Q: The target is a HigA family addiction module antidote protein from unclassified Candidatus Rokubacteria.

Target sequence: MKPRHPIHPGEILLEEFLRPAGLHQRQLAAKLGWTAAKLNELVKGKRGVTADSALDLAKALGTSPELWMNLQMMWDLRRAEIRRKAS

Starting nanobody, numbered sequentially: DVQLVESGGGLVQPGGSLRLSCAASGDIFISLRAGWYRQAPGKQRELVATISERDKTKYADSVKGRFTISRDNAKNTVYLQMNSLRPEDTAVYYCNARAILRDGYLQKYWGQGTLVTVSS

The predicted pose of the binder on its target:
Amino acid sequence: MKPRHPIHPGEILLEEFLRPAGLHQRQLAAKLGWTAAKLNELVKGKRGVTADSALDLAKALGTSPELWMNLQMMWDLRRAEIRRKAS
Amino acid sequence: DVQLVESGGGLVQPGGSLRLSCAASGDIFISLRAGWYRQAPGKQRELVATISERDKTKYADSVKGRFTISRDNAKNTVYLQMNSLRPEDTAVYYCNARAILRDGYLQKYWGQGTLVTVSS
């Protein structure tokens, strides 16, 4: 079994929603009412998902908002565990 | 490792019905989407049906109105109810699922397939 890393909500957005639908980031940002920079930061894992962003994503993509909040929670928890193990 | 295990295939007469199951092993936390694909001998694998995280479904035109995809998240199982089966539905049926395990890992698997034969 190869080592795995925790997955960021932005990676899910890119790989499971944008790529399969052929949806460009600019198209999604316009639909969300977000700047292109905000969306790109999320996709690159530099920005997290807030509750407001989760609601926006859910509406635009036809998911539950809980999907995005759960992804963010998992990311935050796994990142914290990694930091604590390293200290 | 996590595996998808299909079951429910077999030999059935035209007009008959079968129910396929796809059970995922492993400690799944977030179920993203699942689907059924099929491949007849000498043909490319084709999409049959998908079901989204929020249970939105899509179907290939050739099966619409005859097949139903559904999901039981408590059992980590996806189903394909196949009614009014025709000889052209003969194929190996594969499930595909995408889910995140409790340790934060994305699981993307194809099952090994289950054979459906529709013949007199």

A: All structures and binding effects here are computed predictions, not measurements.

Q: If L32V and G104N go into the binder, is the complex more or less stable?

A: Less stable, by prediction. In CDR1, L32 rests against target I12, E16 and L67, while G104 in CDR3 forms a backbone hydrogen bond with target I7. Valine may lack reach, or asparagine may crowd that pairing, but the mutant's placement is uncertain. The starting design remains the current lead.

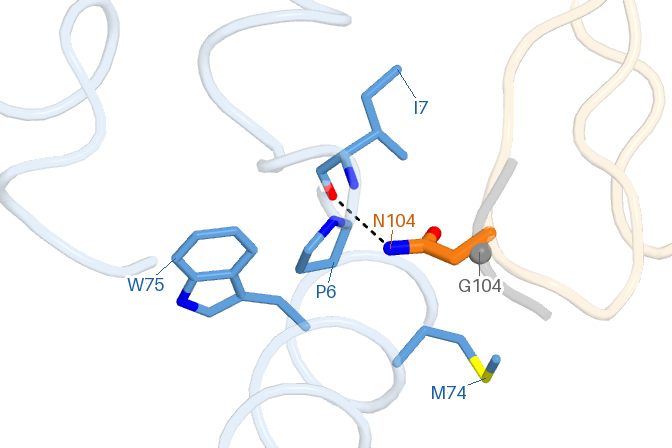
G104N near target P6, I7, M74 and W75, with old side chain gray, new orange and target residues blue. In every panel, a dashed line is a polar contact in that particular model; the text counts only contacts that most of the models share.

Q: Does the L32H, R33Y mutant bind more tightly or more loosely than the current lead?

A: Far more loosely, the prediction says. Histidine makes a hydrophobic contact polar, and tyrosine cannot reproduce R33's salt bridge to target E16. Either could matter, though no reliable arrangement emerges to show how.

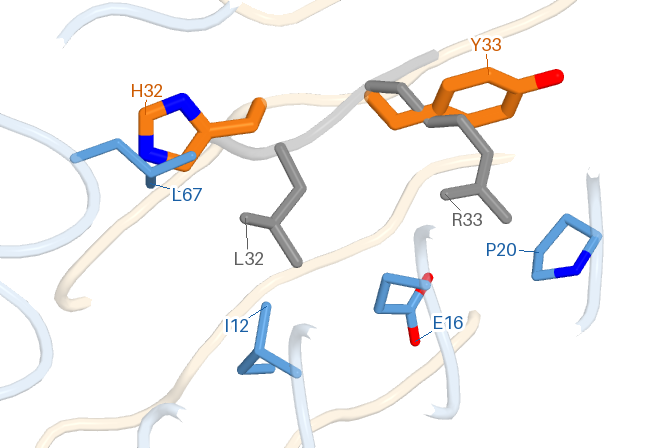
L32H and R33Y overlaid on the earlier pose, beside target I12, E16, P20 and L67.

Q: Consider E53Y with Y105R. Do they raise, lower or preserve binding?

A: They lower predicted binding. E53 in CDR2 hydrogen-bonds to target S64, and Y105 in CDR3 lies against target R4 and H5. An arginine there might be repelled by R4, but the new contacts are unresolved.

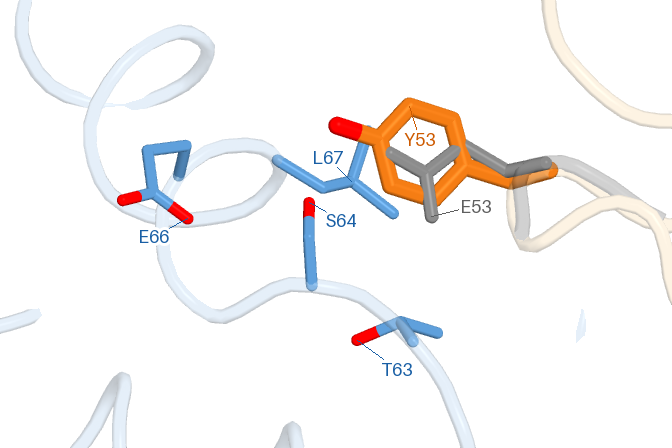
E53Y overlaid on the earlier pose, beside target T63, S64, E66 and L67.

Q: Do I30V and L32F impair binding?

A: Yes, modelled binding is impaired. I30 in CDR1 touches target N70 and L71. Valine may underfill that spot, or phenylalanine may overfill leucine's, though the structure is too uncertain to tell.

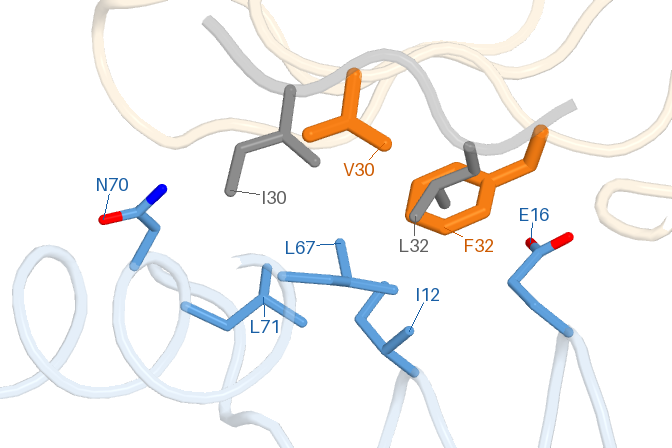
I30V and L32F with target I12, E16, L67, N70 and L71.

Q: After E53L and I100V, does the binder bind more or less avidly?

A: More avidly, by prediction, so this becomes the current lead. Position 53 exchanges target S64 and L67 for F17, whose ring plausibly suits leucine. In CDR3, V100 keeps target I7 and trades I12 for L71. Binder R33 also gains hydrogen bonds with target E15 and E16, so neither replacement earns sole credit.

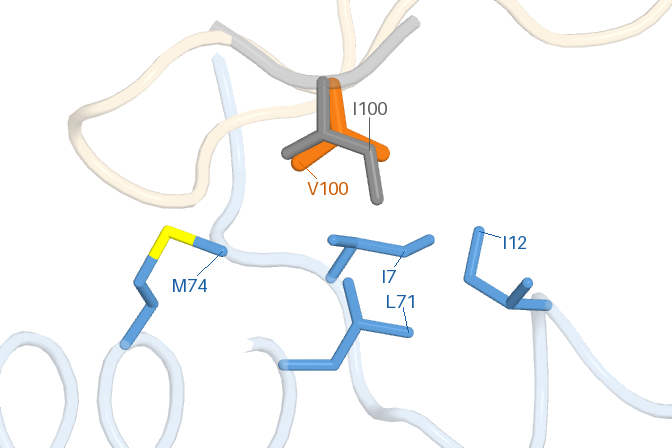
I100V among target I7, I12, L71 and M74.

Q: With D103Y and L106I, is the complex more or less stable?

A: It is computed to be less stable. Y103 keeps a backbone hydrogen bond to target R78 but loses aspartate's salt bridge to R4. That loss may outweigh I106's added contact with target H5 and a new bridge from binder D1 to target R4.

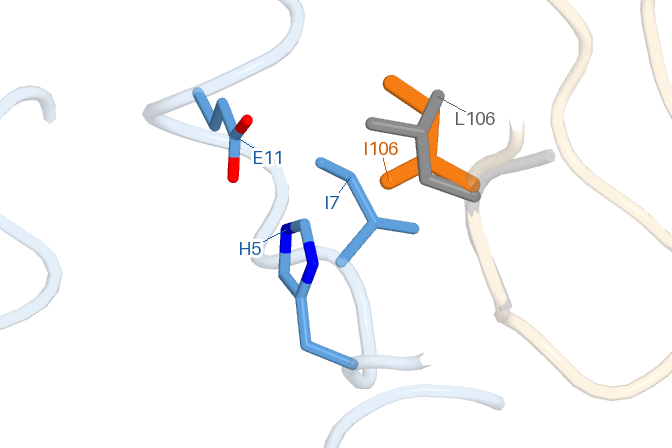
L106I beside target H5, I7 and E11.

Q: Does the G104P, Y105V mutant hold the target more tightly or more loosely?

A: Far more loosely, by prediction. Proline lacks a backbone NH and could disrupt the pairing with target I7, while valine removes a ring spanning target R4, H5, P6 and R78. Without a dependable structure, both explanations are inferences.

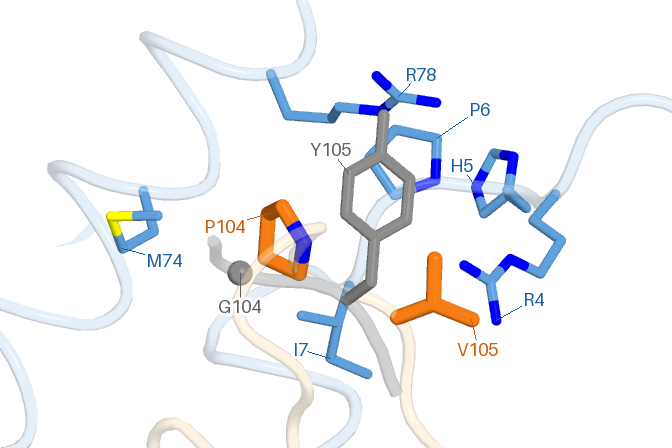
G104P and Y105V with target R4, H5, P6, I7, M74 and R78.

Q: Consider L32N with Y105W. Is binding raised, lowered or preserved?

A: Predicted binding is sharply lowered. Asparagine is probably a poor substitute for leucine against target I12 and E16, and tryptophan adds bulk at 105. The mutant cannot be placed reliably, leaving the cause open.

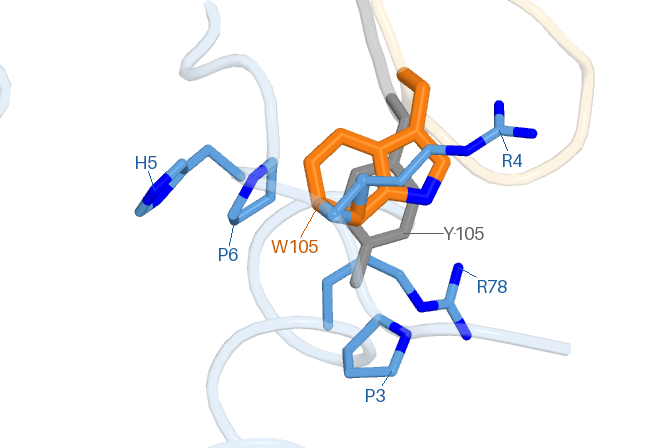
Y105W near target P3, R4, H5, P6 and R78.

Q: Do F29I and G104N impair binding?

A: Yes, according to the prediction. F29 in CDR1 covers target L67, N70, L71 and M74, whereas isoleucine finds no lasting contact. N104 retains the backbone pairing, adds another hydrogen bond to target I7 and reaches M74, apparently without making up for the ring.

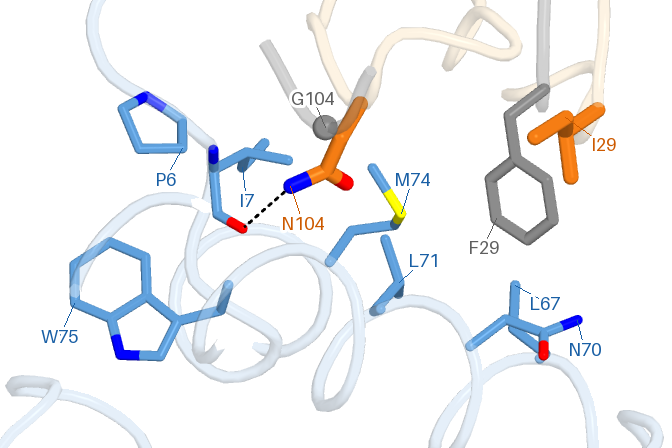
F29I and G104N with target I7, L67, N70, L71 and M74.

Q: After K56L and G104Y, is binding more or less avid?

A: Less avid, as modelled. L56 in CDR2 gains target P20 and A21. Y104 settles onto target N70, L71 and M74, exactly the residues binder F29 loses, suggesting that the two rings compete for one surface.

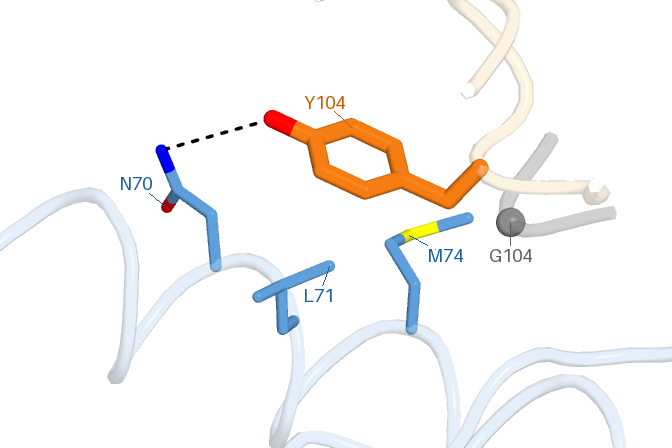
G104Y against target N70, L71 and M74.

Q: If D55G and K56R go in, is the complex more or less stable?

A: More stable, by prediction, and both join the current lead. R56 reaches target A21, where lysine had no persistent partner, and binder L106 gains a backbone hydrogen bond with target H5. Position 55 makes no lasting contact either way, so any contribution is probably indirect.

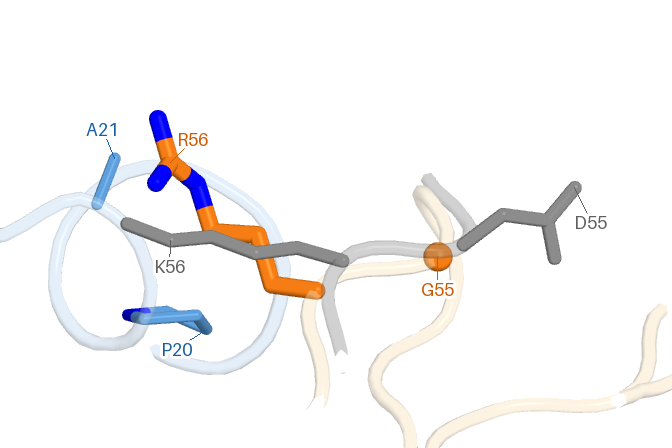
D55G and K56R near target P20 and A21.

Q: Does the L32R, Q107M mutant bind more tightly or more loosely?

A: It is expected to bind far more loosely. Q107 only grazes target R4, so suspicion falls on putting a long, charged arginine against target I12, even with E16 nearby. No trustworthy structure confirms this.

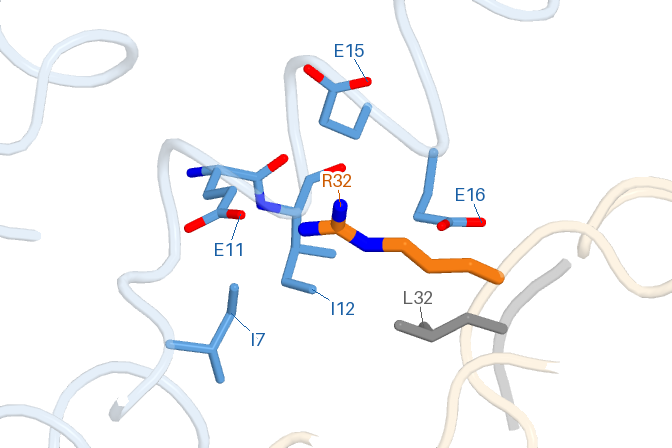
L32R overlaid on the earlier pose, beside target I7, E11, I12, E15 and E16.

Q: Consider I30L with G104S. Do they raise, lower or preserve binding?

A: They greatly lower computed binding. L30 sits more fully against target L67, and S104 keeps the I7 pairing while adding target M74 and R78. However, binder L106 loses its hydrogen bond and packing with target H5. Serine may shift the loop, though the contacts hardly explain so large a drop.

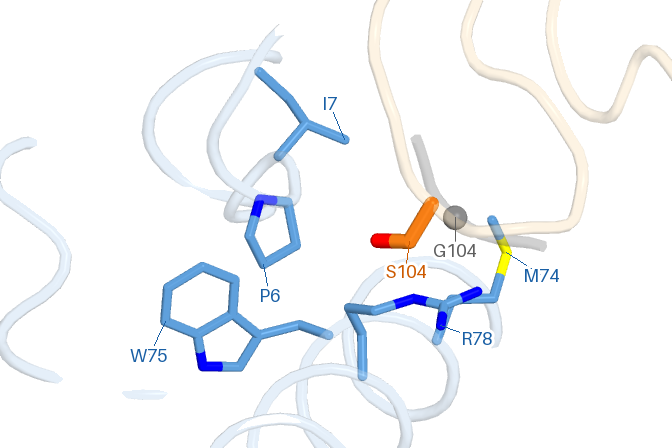
G104S with target P6, I7, M74, W75 and R78.

Q: Do L106I and K108D impair binding?

A: No, predicted binding improves, and the current lead takes both. I106 preserves leucine's contacts with target H5 and I7. Position 108, unengaged in the previous lead, now meets target M1, as does framework W110, although binder R33 loses its bond to target E15. Aspartate may suit the target's basic N-terminal stretch better than lysine, but its effect is not isolated.

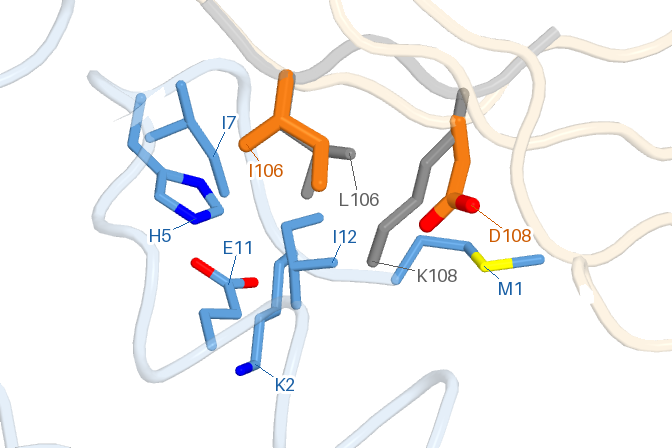
L106I and K108D with target M1, K2, H5, I7, E11 and I12.

Q: After S52N and R98N, does the binder bind more or less avidly?

A: Less avidly, the prediction suggests. N98 forfeits arginine's salt bridge to target E11, and N52 only brushes target P20, where serine sat closely. Binder W110 also leaves target M1. Any of these losses could contribute.

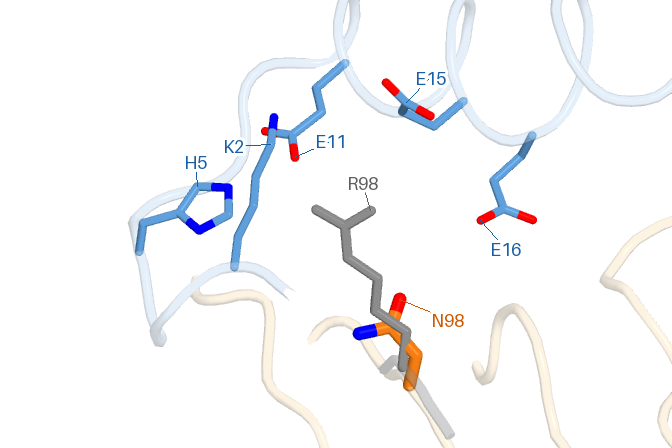
R98N near target K2, H5, E11, E15 and E16.

Q: With F29Y and Y105W, is the complex more or less stable?

A: Less stable, as computed. Y29 hydrogen-bonds to target N70 but gives up L67 and L71, perhaps because its hydroxyl suits leucines poorly. W105 keeps tyrosine's partners, while binder D108 and W110 both lose target M1.

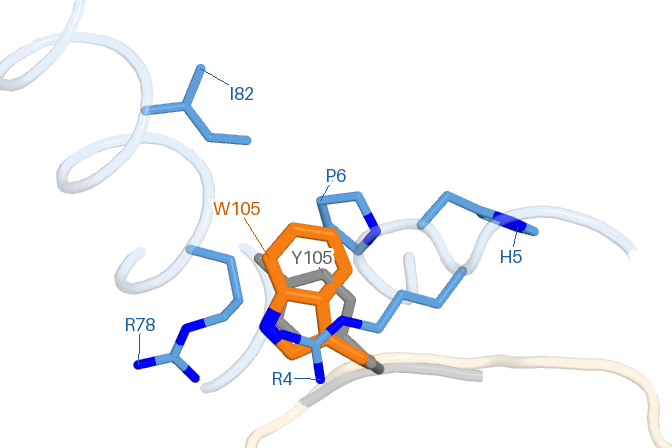
Y105W beside target R4, H5, P6, R78 and I82.

Q: Does the F29N, R56K mutant bind more tightly or more loosely?

A: Far more loosely, by prediction. Small, polar N29 leaves the target patch around L71 and M74, and K56 merely skims target P20 and A21. Both CDR1 and CDR2 thus seem to lose their grip.

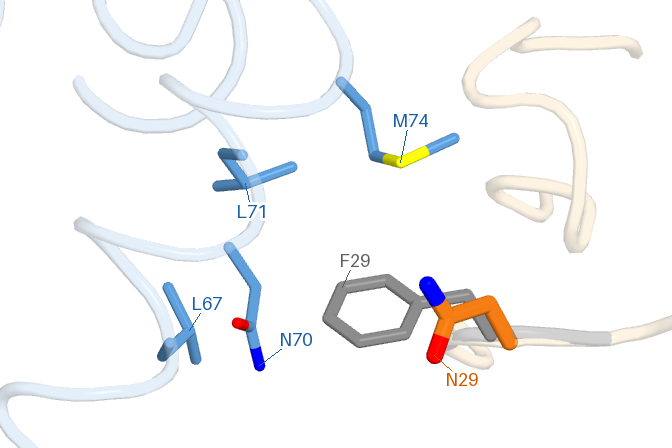
F29N with target L67, N70, L71 and M74.

Q: Which design is best overall?

A: The one carrying E53L, D55G, K56R, I100V, L106I and K108D. It is predicted to bind far better than the start, with moderate confidence in its interface.

Its sequence: DVQLVESGGGLVQPGGSLRLSCAASGDIFISLRAGWYRQAPGKQRELVATISLRGRTKYADSVKGRFTISRDNAKNTVYLQMNSLRPEDTAVYYCNARAVLRDGYIQDYWGQGTLVTVSS

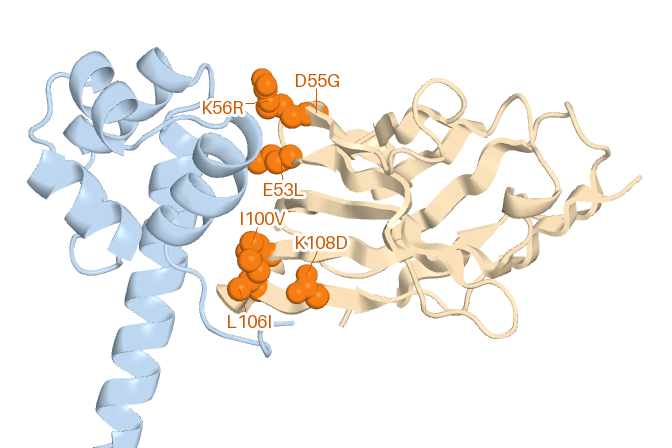
The final complex, target pale blue and binder pale orange, with side chains changed from the start as orange spheres.

Q: What does this target want from a binder?

A: The predictions favor hydrophobic side chains against its helices: binder F29 on target L67, L71 and M74, L32 on target I12, and L53 on target F17. R56 adds reach to target P20 and A21.

In CDR3, they favor backbone pairing from G104 and I106 to target I7 and H5, with V100 against I7 and Y105's ring across R4 to P6. Charged residues surround this: R98 for target E11, D103 for target R4, and D108 near target M1.

They disfavor replacing F29 or L32, adding a side chain at 104, or removing those salt bridges, even when new contacts appear. Since the replacements come in pairs, each single-position preference remains an inference.